Side-chain replacements in a minibinder for a Pseudonocardia glyoxalase-domain protein

The chemical problem at this site is a mixed surface. A short helix and its neighbouring loops and strands place greasy side chains among cysteines, histidines, arginines and exposed backbone, and a binder has to cover the nonpolar parts without leaving buried polar groups unpaired. The target is a glyoxalase/fosfomycin resistance/dioxygenase domain-containing protein from Pseudonocardia, and the binder is a helical minibinder of 87 residues. All structures and binding effects here are computed, not measured.

Target sequence: MTDEVGPTTVACGCCGEPRPAEDVSRLGLHPEIAVCGSCLHNMAGRVVARPAITPIFAVHDMAAAREFWTRAGLRVDEYSPEYAFVMHGEAEILHLDLRADLDPERNAAACYVHVADPVEWNRQWKEQGLPVSDVVIEPWGMVEFNVKDPSGNLIRMGRND

Starting binder: QTREEVIQRLKNEIAALSEDQKDKIFEKVLSEKKKDAGRYGPFLNELKTLSYEEQKAIVLDFLSLLLADYQANYGEKSVDDVLPLVN

This is the structural model for those sequences.
């Protein structure tokens, strides 16, 4: 981890929130206007011409789910005590929905997370103690691994070449 | 591809659009920003002090940035991913 004395924060010209200067983009005609990734992502979701799909995982223990995803290096944004968002940067990867009566041993929910470098994600998650499988290369060219969260939801992570 | 290379490709794609397509995209993006004035109010206030053509140029520059950001998470994007919404 690098301790960096970086630039000060700048206010996003869209939402007004203070952001690290390295995390904003500047408009070409008005470089004094900064735009943060959150506002860029929000607008992209409004204008890109396809359905947006975000998996919702039922979790039997919200605190355990938050610990799992935080250890995975992702930010967990709470909407309510019963509902949260798992974030990578400004992207919502999936949502967490508290279902206290869920039996983890009977959970068949799954999602596939597309990433550019599954090997690097696997290495980092192993270092954090997550119970990931080894990375495998499937005969059809997919590079992937999997892990179950504490509620039995299956996450497959990979790239299809 | 670096982010800068992606942004430049998208700028080139935008530059190749017809003026009618550019107008439709501009109006769509502006309309979506107005639906969330809490988030986009400061941007809209700055924008409205400018001529129509300056507003259009800024919004289309913003489009290249937002698609590049979206591509980082969701696979390659092009202006074609926006055009059906403005049709």
């Amino acid at each position: 981890m690098t301790d960096e004395v970086g630039p000060t924060t700048v206010a996003c010209g869209c939402c007004g929130e203070p952001r690290p200067a390295e995390d904003v983009s500047r408009l070409g005609l008005h470089p004094e206007i900064a735009v943060c990734g959150s506002c860029l992502h929000n607008m992209a979701g409004r204008v890109v011409a396809r359905p947006a799909i975000t998996p919702i995982f039922a979790v039997h223990d919200m605190a355990a789910a938050r610990e799992f995803w935080t250890r995975a290096g992702l930010r967990v944004d709470e909407y309510s005590p019963e509902y949260a968002f798992v974030m990578h940067g400004e992207a919502e990867i999936l949502h967490l929905d508290l279902r206290a009566d869920l039996d983890p041993e009977r959970n068949a929910a799954a999602c596939y997370v597309h990433v550019a470098d599954p090997v690097e994600w696997n290495r980092q998650w192993k270092e954090q103690g997550l119970p990931v499988s080894d990375v495998v290369i499937e005969p059809w060219g997919m590079v992937e691994f999997n892990v179950k969260d504490p509620s039995g939801n299956l996450i497959r992570m990979g790239r299809n070449d | 591809q670096t982010r800068e290379e992606v942004i430049q490709r998208l700028k080139n794609e935008i530059a190749a659009l017809s003026e009618d397509q550019k107008d439709k995209i501009f109006e769509k993006v502006l309309s979506e920003k107005k639906k969330d004035a809490g988030r986009y109010g400061p941007f809209l206030n700055e924008l409205k002090t400018l001529s129509y053509e300056e507003q259009k140029a800024i919004v289309l520059d913003f489009l290249s940035l937002l698609l590049a950001d979206y591509q980082a998470n969701y696979g390659e994007k092009s202006v074609d991913d926006v055009l059906p919404l403005v049709n």

Each step modifies the current lead, meaning the best design so far, and is compared with it. The starting binder has no reliably modelled position on the target, so its contacts cannot be assigned.

Step 1 is L50S+Y74Q, which replaces a loop leucine and a helix 4 tyrosine of the binder with smaller polar residues. The pair seems to diminish predicted affinity and is dropped. The variant cannot be placed reliably either, so contacts offer no explanation.

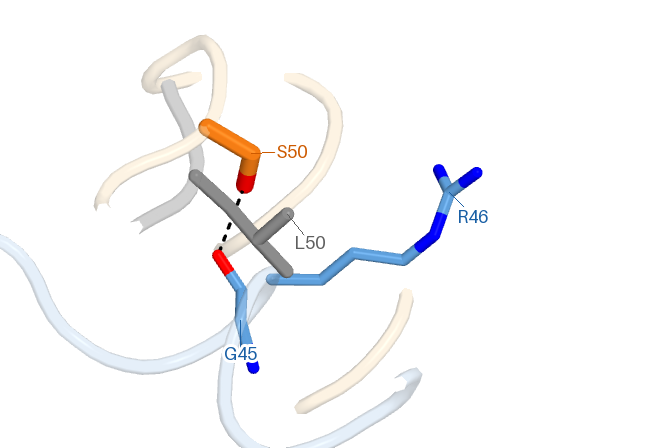
L50S near target Gly45 and Arg46, with the old binder overlaid on the new pose, the old side chain gray, the new one orange and target residues blue. The close-ups each come from a single predicted structure, whose polar contacts are dashed; the text follows the consensus of the predictions, so the two can differ.

Step 2, N73I, exchanges an amide in binder helix 4 for a branched hydrocarbon. After this replacement, the binder is expected to bind more loosely, so Asn73 stays. The pose remains uncertain, as does the cause.

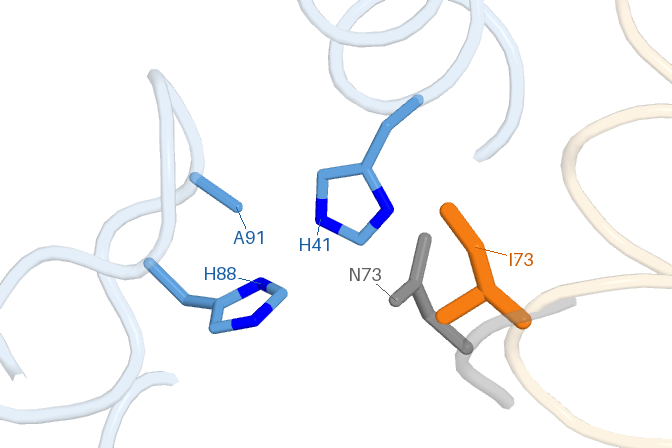
N73I with target His41, His88 and Ala91.

Step 3, E32D, shortens an acidic side chain in binder helix 2. It appears to impair modelled binding and is set aside. Aspartate generally suits helices less well than glutamate, which may matter, but there is no dependable complex to inspect.

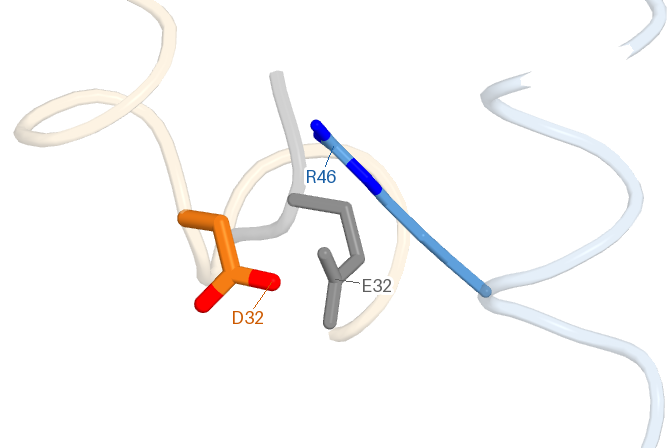
E32D near target Arg46, with the old binder overlaid on the new pose.

Step 4, V29E+F62P, replaces hydrophobic residues in binder helices 2 and 4. If we introduce both, we see looser predicted binding, and the start remains the current lead. The pose is still unresolved. Proline could disrupt helix 4, though its effect cannot be separated from that of the new charge.

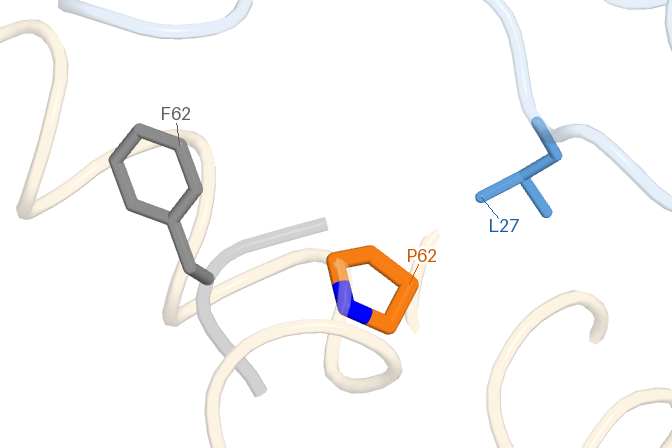
F62P near target Leu27, with the old binder overlaid on the new pose.

Step 5, K33M, removes a positive charge from binder helix 2 while keeping a long, flexible side chain. The replacement greatly enhances predicted affinity and is carried forward. The binder now has a well-defined pose, with Met33 against target Met43. Binder Val29, Tyr40, Phe62 and Leu66 also gather around that methionine, so the likely benefit is removing a charge from a nonpolar cluster.

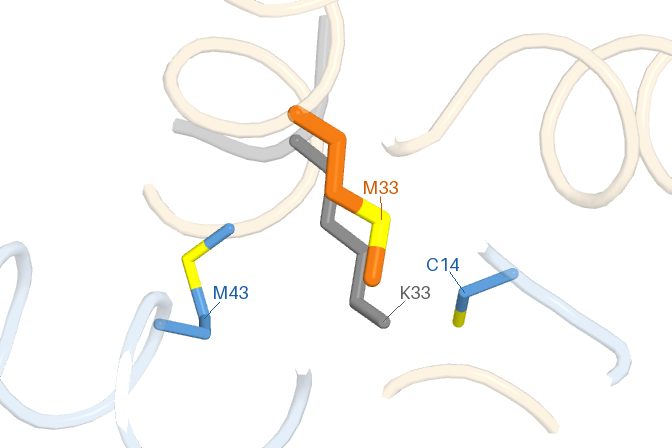
K33M with target Cys14 and Met43.

Step 6 is L66Y in binder helix 4, where the leucine touches target Leu40, Met43, Ala44 and Val47. It seems to diminish computed affinity and is not kept. Tyrosine misses target Val47, and binder Phe62 loses target Leu40 and Met43. Some contacts form elsewhere, but the bulky ring probably disturbs the fit against the target helix.

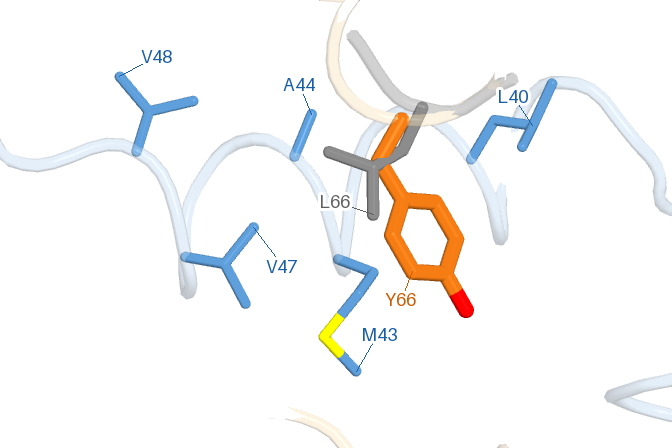
L66Y with target Leu40, Met43, Ala44, Val47 and Val48.

Step 7 is Y40W in binder helix 3. The tyrosine lies against target Cys14, Asn42 and Met43, and hydrogen-bonds to Asn42 and the backbone of Cys39 and Met43. After Y40W, the binder is predicted to bind more loosely, so Tyr40 stays. Tryptophan touches target Cys14, Cys39 and Met43 but makes none of those hydrogen bonds, suggesting that the tyrosine hydroxyl matters.

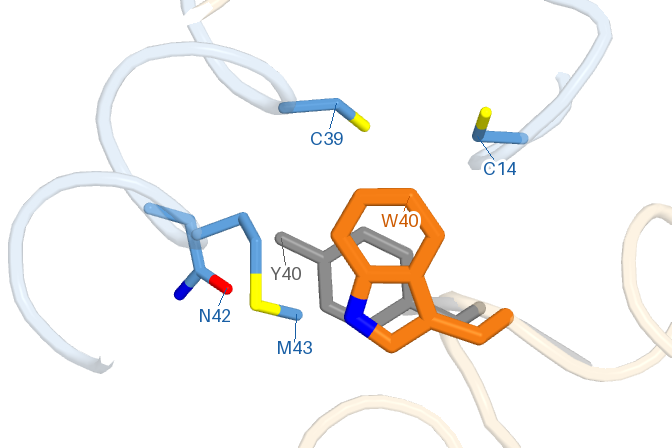
Y40W with target Cys14, Cys39, Asn42 and Met43.

Step 8 is F43L, also in helix 3, where phenylalanine covers target Gly13 and Cys14 and shares a backbone hydrogen bond with Gly13. It appears to have little effect on modelled binding, and the current lead stands. Leucine keeps the hydrogen bond and the Cys14 contact, so the ring may be dispensable.

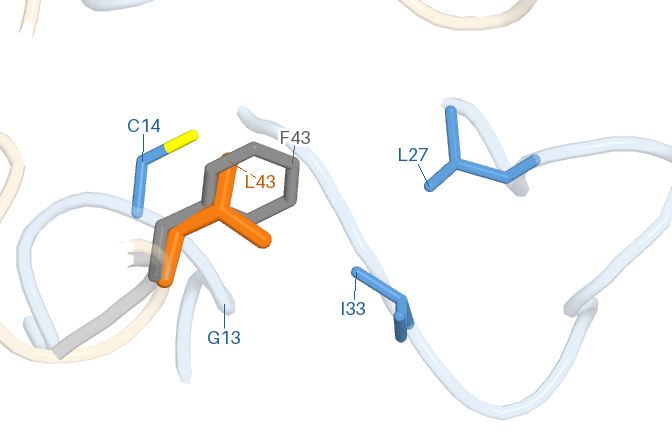
F43L with target Gly13, Cys14, Leu27 and Ile33.

Step 9 is E32W+D61F. Binder Glu32 touches target Met43 and forms a salt bridge with Arg46, while binder Asp61 touches target Leu27 and hydrogen-bonds to the backbone of Gly28 and Leu29. With both replacements, we see far looser predicted binding, and the pair is rejected. The variant no longer settles into a reliable pose. Neither aromatic can reproduce a carboxylate's polar interactions, but this step alone cannot say which loss matters.

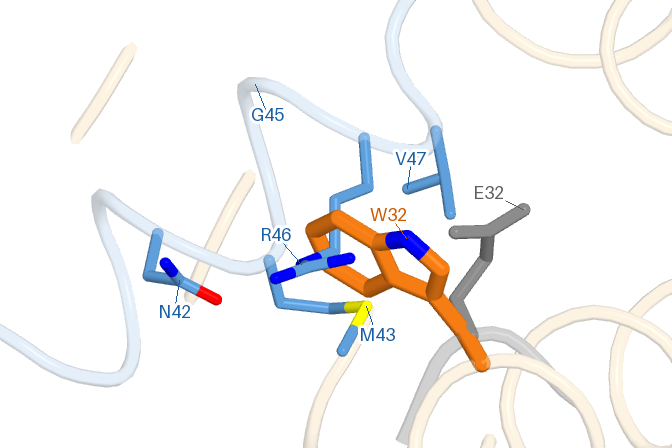
E32W near target Met43, Arg46 and Val47, with the variant overlaid on the earlier design's pose.

Step 10 is R39Y+F62W. Binder Arg39 hydrogen-bonds to target Ser38 and the Cys15 backbone and touches Cys39 and Asn42, while binder Phe62 sits among target Cys14, Val35, Leu40 and Met43. The pair reduces predicted affinity and is dropped. Tyr39 loses the bond to target Ser38. Trp62 additionally reaches target Leu27 and Cys39, but binder Leu66 loses target Leu40 and Val47. Either the missing bond or crowding could be responsible.

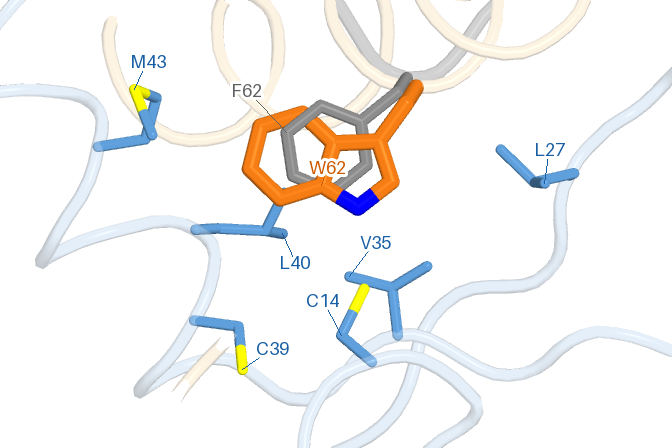
F62W with target Cys14, Leu27, Val35, Cys39, Leu40 and Met43.

Step 11, K77V, changes a binder loop lysine that only grazes target Val48. It seems to enhance predicted affinity and joins the current lead. Valine itself just brushes target Val48 and Arg50, but that arginine now contacts binder Tyr70, hydrogen-bonds with Glu76 and forms a salt bridge with Asp81. Removing a nearby positive charge plausibly lets the arginine approach.

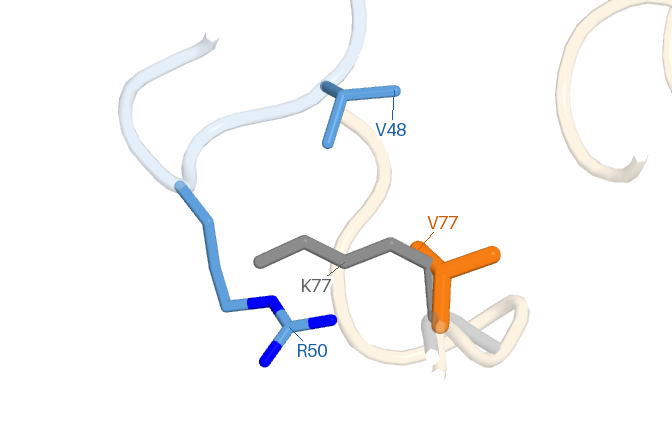
K77V near target Val48 and Arg50, with the old binder overlaid on the new pose.

Step 12 is E46F+L66V. Binder Glu46, in helix 3, has no consistent partner, and Leu66 still meets target Leu40, Met43, Ala44 and Val47. The pair appears to improve computed binding, and both replacements are kept. Phe46 reaches target Ile33, while Val66 retains the leucine's partners except Val47. The gain could come from the added nonpolar contact, an easier fit at position 66, or both.

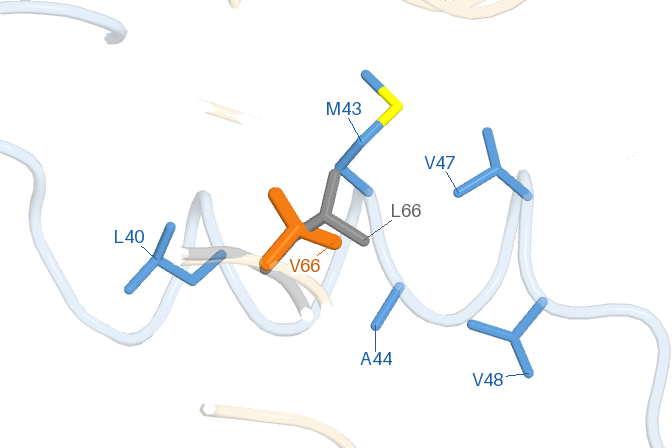
L66V with target Leu40, Met43, Ala44, Val47 and Val48.

Step 13 is D69E+V77T. Binder Asp69, in helix 4, rests on target Leu40, and Val77 skims target Val48 and Arg50. If we introduce the pair, predicted binding holds steady, so the current lead is unchanged. Glu69 adds target His41, and Thr77 lightly touches target Arg50. This fits the idea that losing lysine at position 77 matters more than having valine.

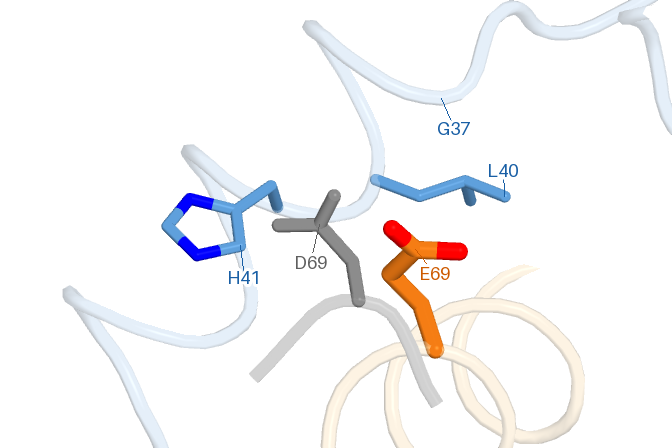
D69E with target Gly37, Leu40 and His41.

Step 14, E32F, replaces the binder glutamate that touches target Met43 and pairs with Arg46. The replacement is about neutral for predicted affinity and is not adopted. The ring lies against target Met43, Arg46 and Val47, perhaps making up for the salt bridge. Tolerance of an aromatic here points toward D61F as the trouble in step 9, although tryptophan is larger and the current lead has since changed.

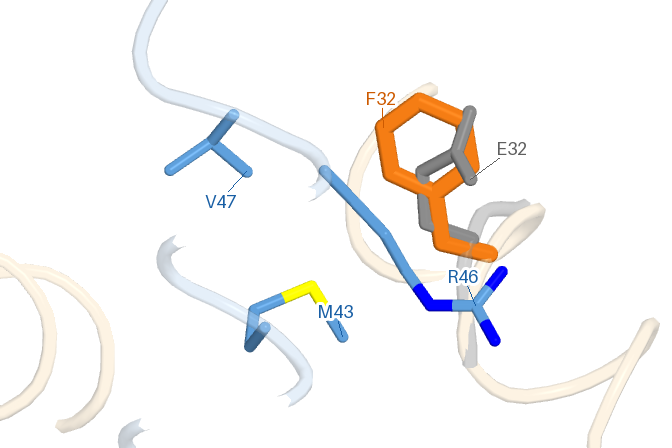
E32F with target Met43, Arg46 and Val47.

Step 15 is P42K+Y74F. Binder Pro42, in helix 3, touches target Cys14 and Cys15, and binder Tyr74 leans on target His41. The pair seems to leave computed affinity intact and is not carried forward. Lys42 contacts target Gly13 and makes a backbone hydrogen bond with Cys14, while Phe74 keeps the histidine contact. Small gains and losses may cancel.

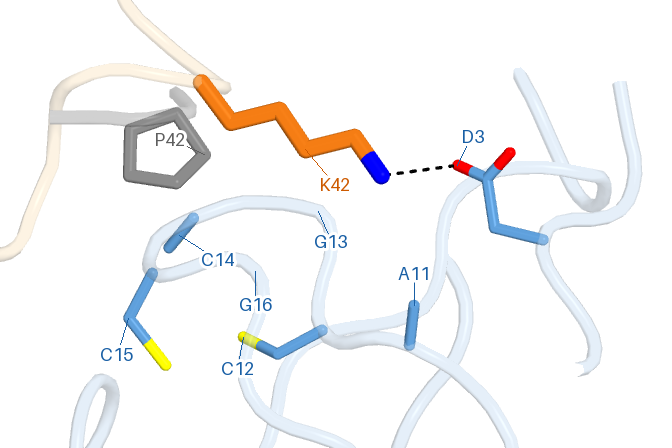
P42K with target Asp3 and the stretch from Ala11 to Gly16.

Step 16, L83I, alters a binder loop residue with no lasting target contact. After it, the binder is expected to bind much as before, so Leu83 stays. Isoleucine touches target Val47 and Ala49 and makes a backbone hydrogen bond with Val47. The contacts do not explain why this brings no benefit.

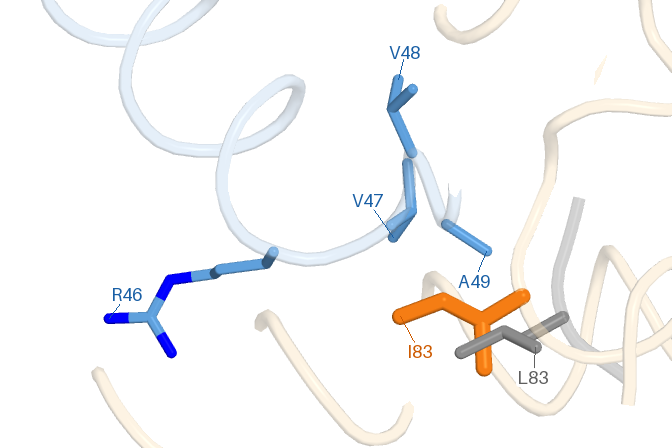
L83I with target Arg46, Val47, Val48 and Ala49.

The best design overall is K33M+E46F+L66V+K77V, with a confidently modelled interface and far better predicted binding than the start.

Final binder: QTREEVIQRLKNEIAALSEDQKDKIFEKVLSEMKKDAGRYGPFLNFLKTLSYEEQKAIVLDFLSLVLADYQANYGEVSVDDVLPLVN

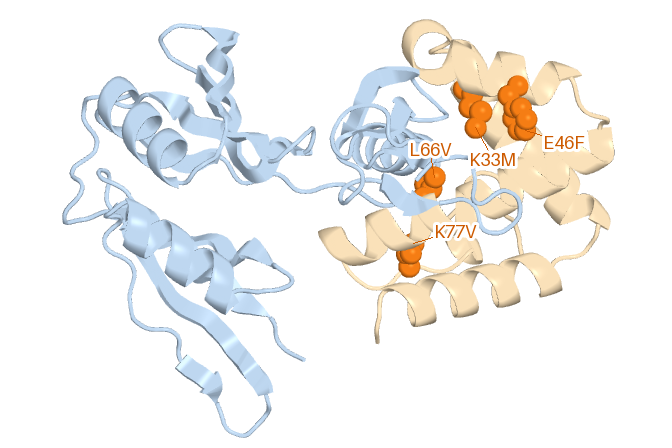
The whole final complex, with the target pale blue, the binder pale orange and side chains that differ from the start as orange spheres.

The predictions favor a nonpolar cluster around target Met43 and Leu40, supplied by binder Val29, Met33, Phe62 and a modest aliphatic residue at position 66. Methionine in place of lysine at 33 has the strongest support. Binder Phe46 extends the coverage to target Ile33, though it is tested only together with Val66.

Around that cluster, they favor specific polar partners: binder Tyr40 bonding to the target helix, probably Asp61 bonding to the backbone of target Gly28 and Leu29, and an uncharged residue at binder position 77 so that Tyr70, Glu76 and Asp81 can engage target Arg50. Binder position 43 accepts phenylalanine or leucine, and position 32 accepts glutamate or phenylalanine. The choices to avoid in the binder are lysine at 33 or 77, tryptophan at 40 and tyrosine at 66. With less structural support, the predictions also disfavor aspartate at 32 and isoleucine at 73, and paired replacements cast doubt on phenylalanine at 61 and proline or tryptophan at 62.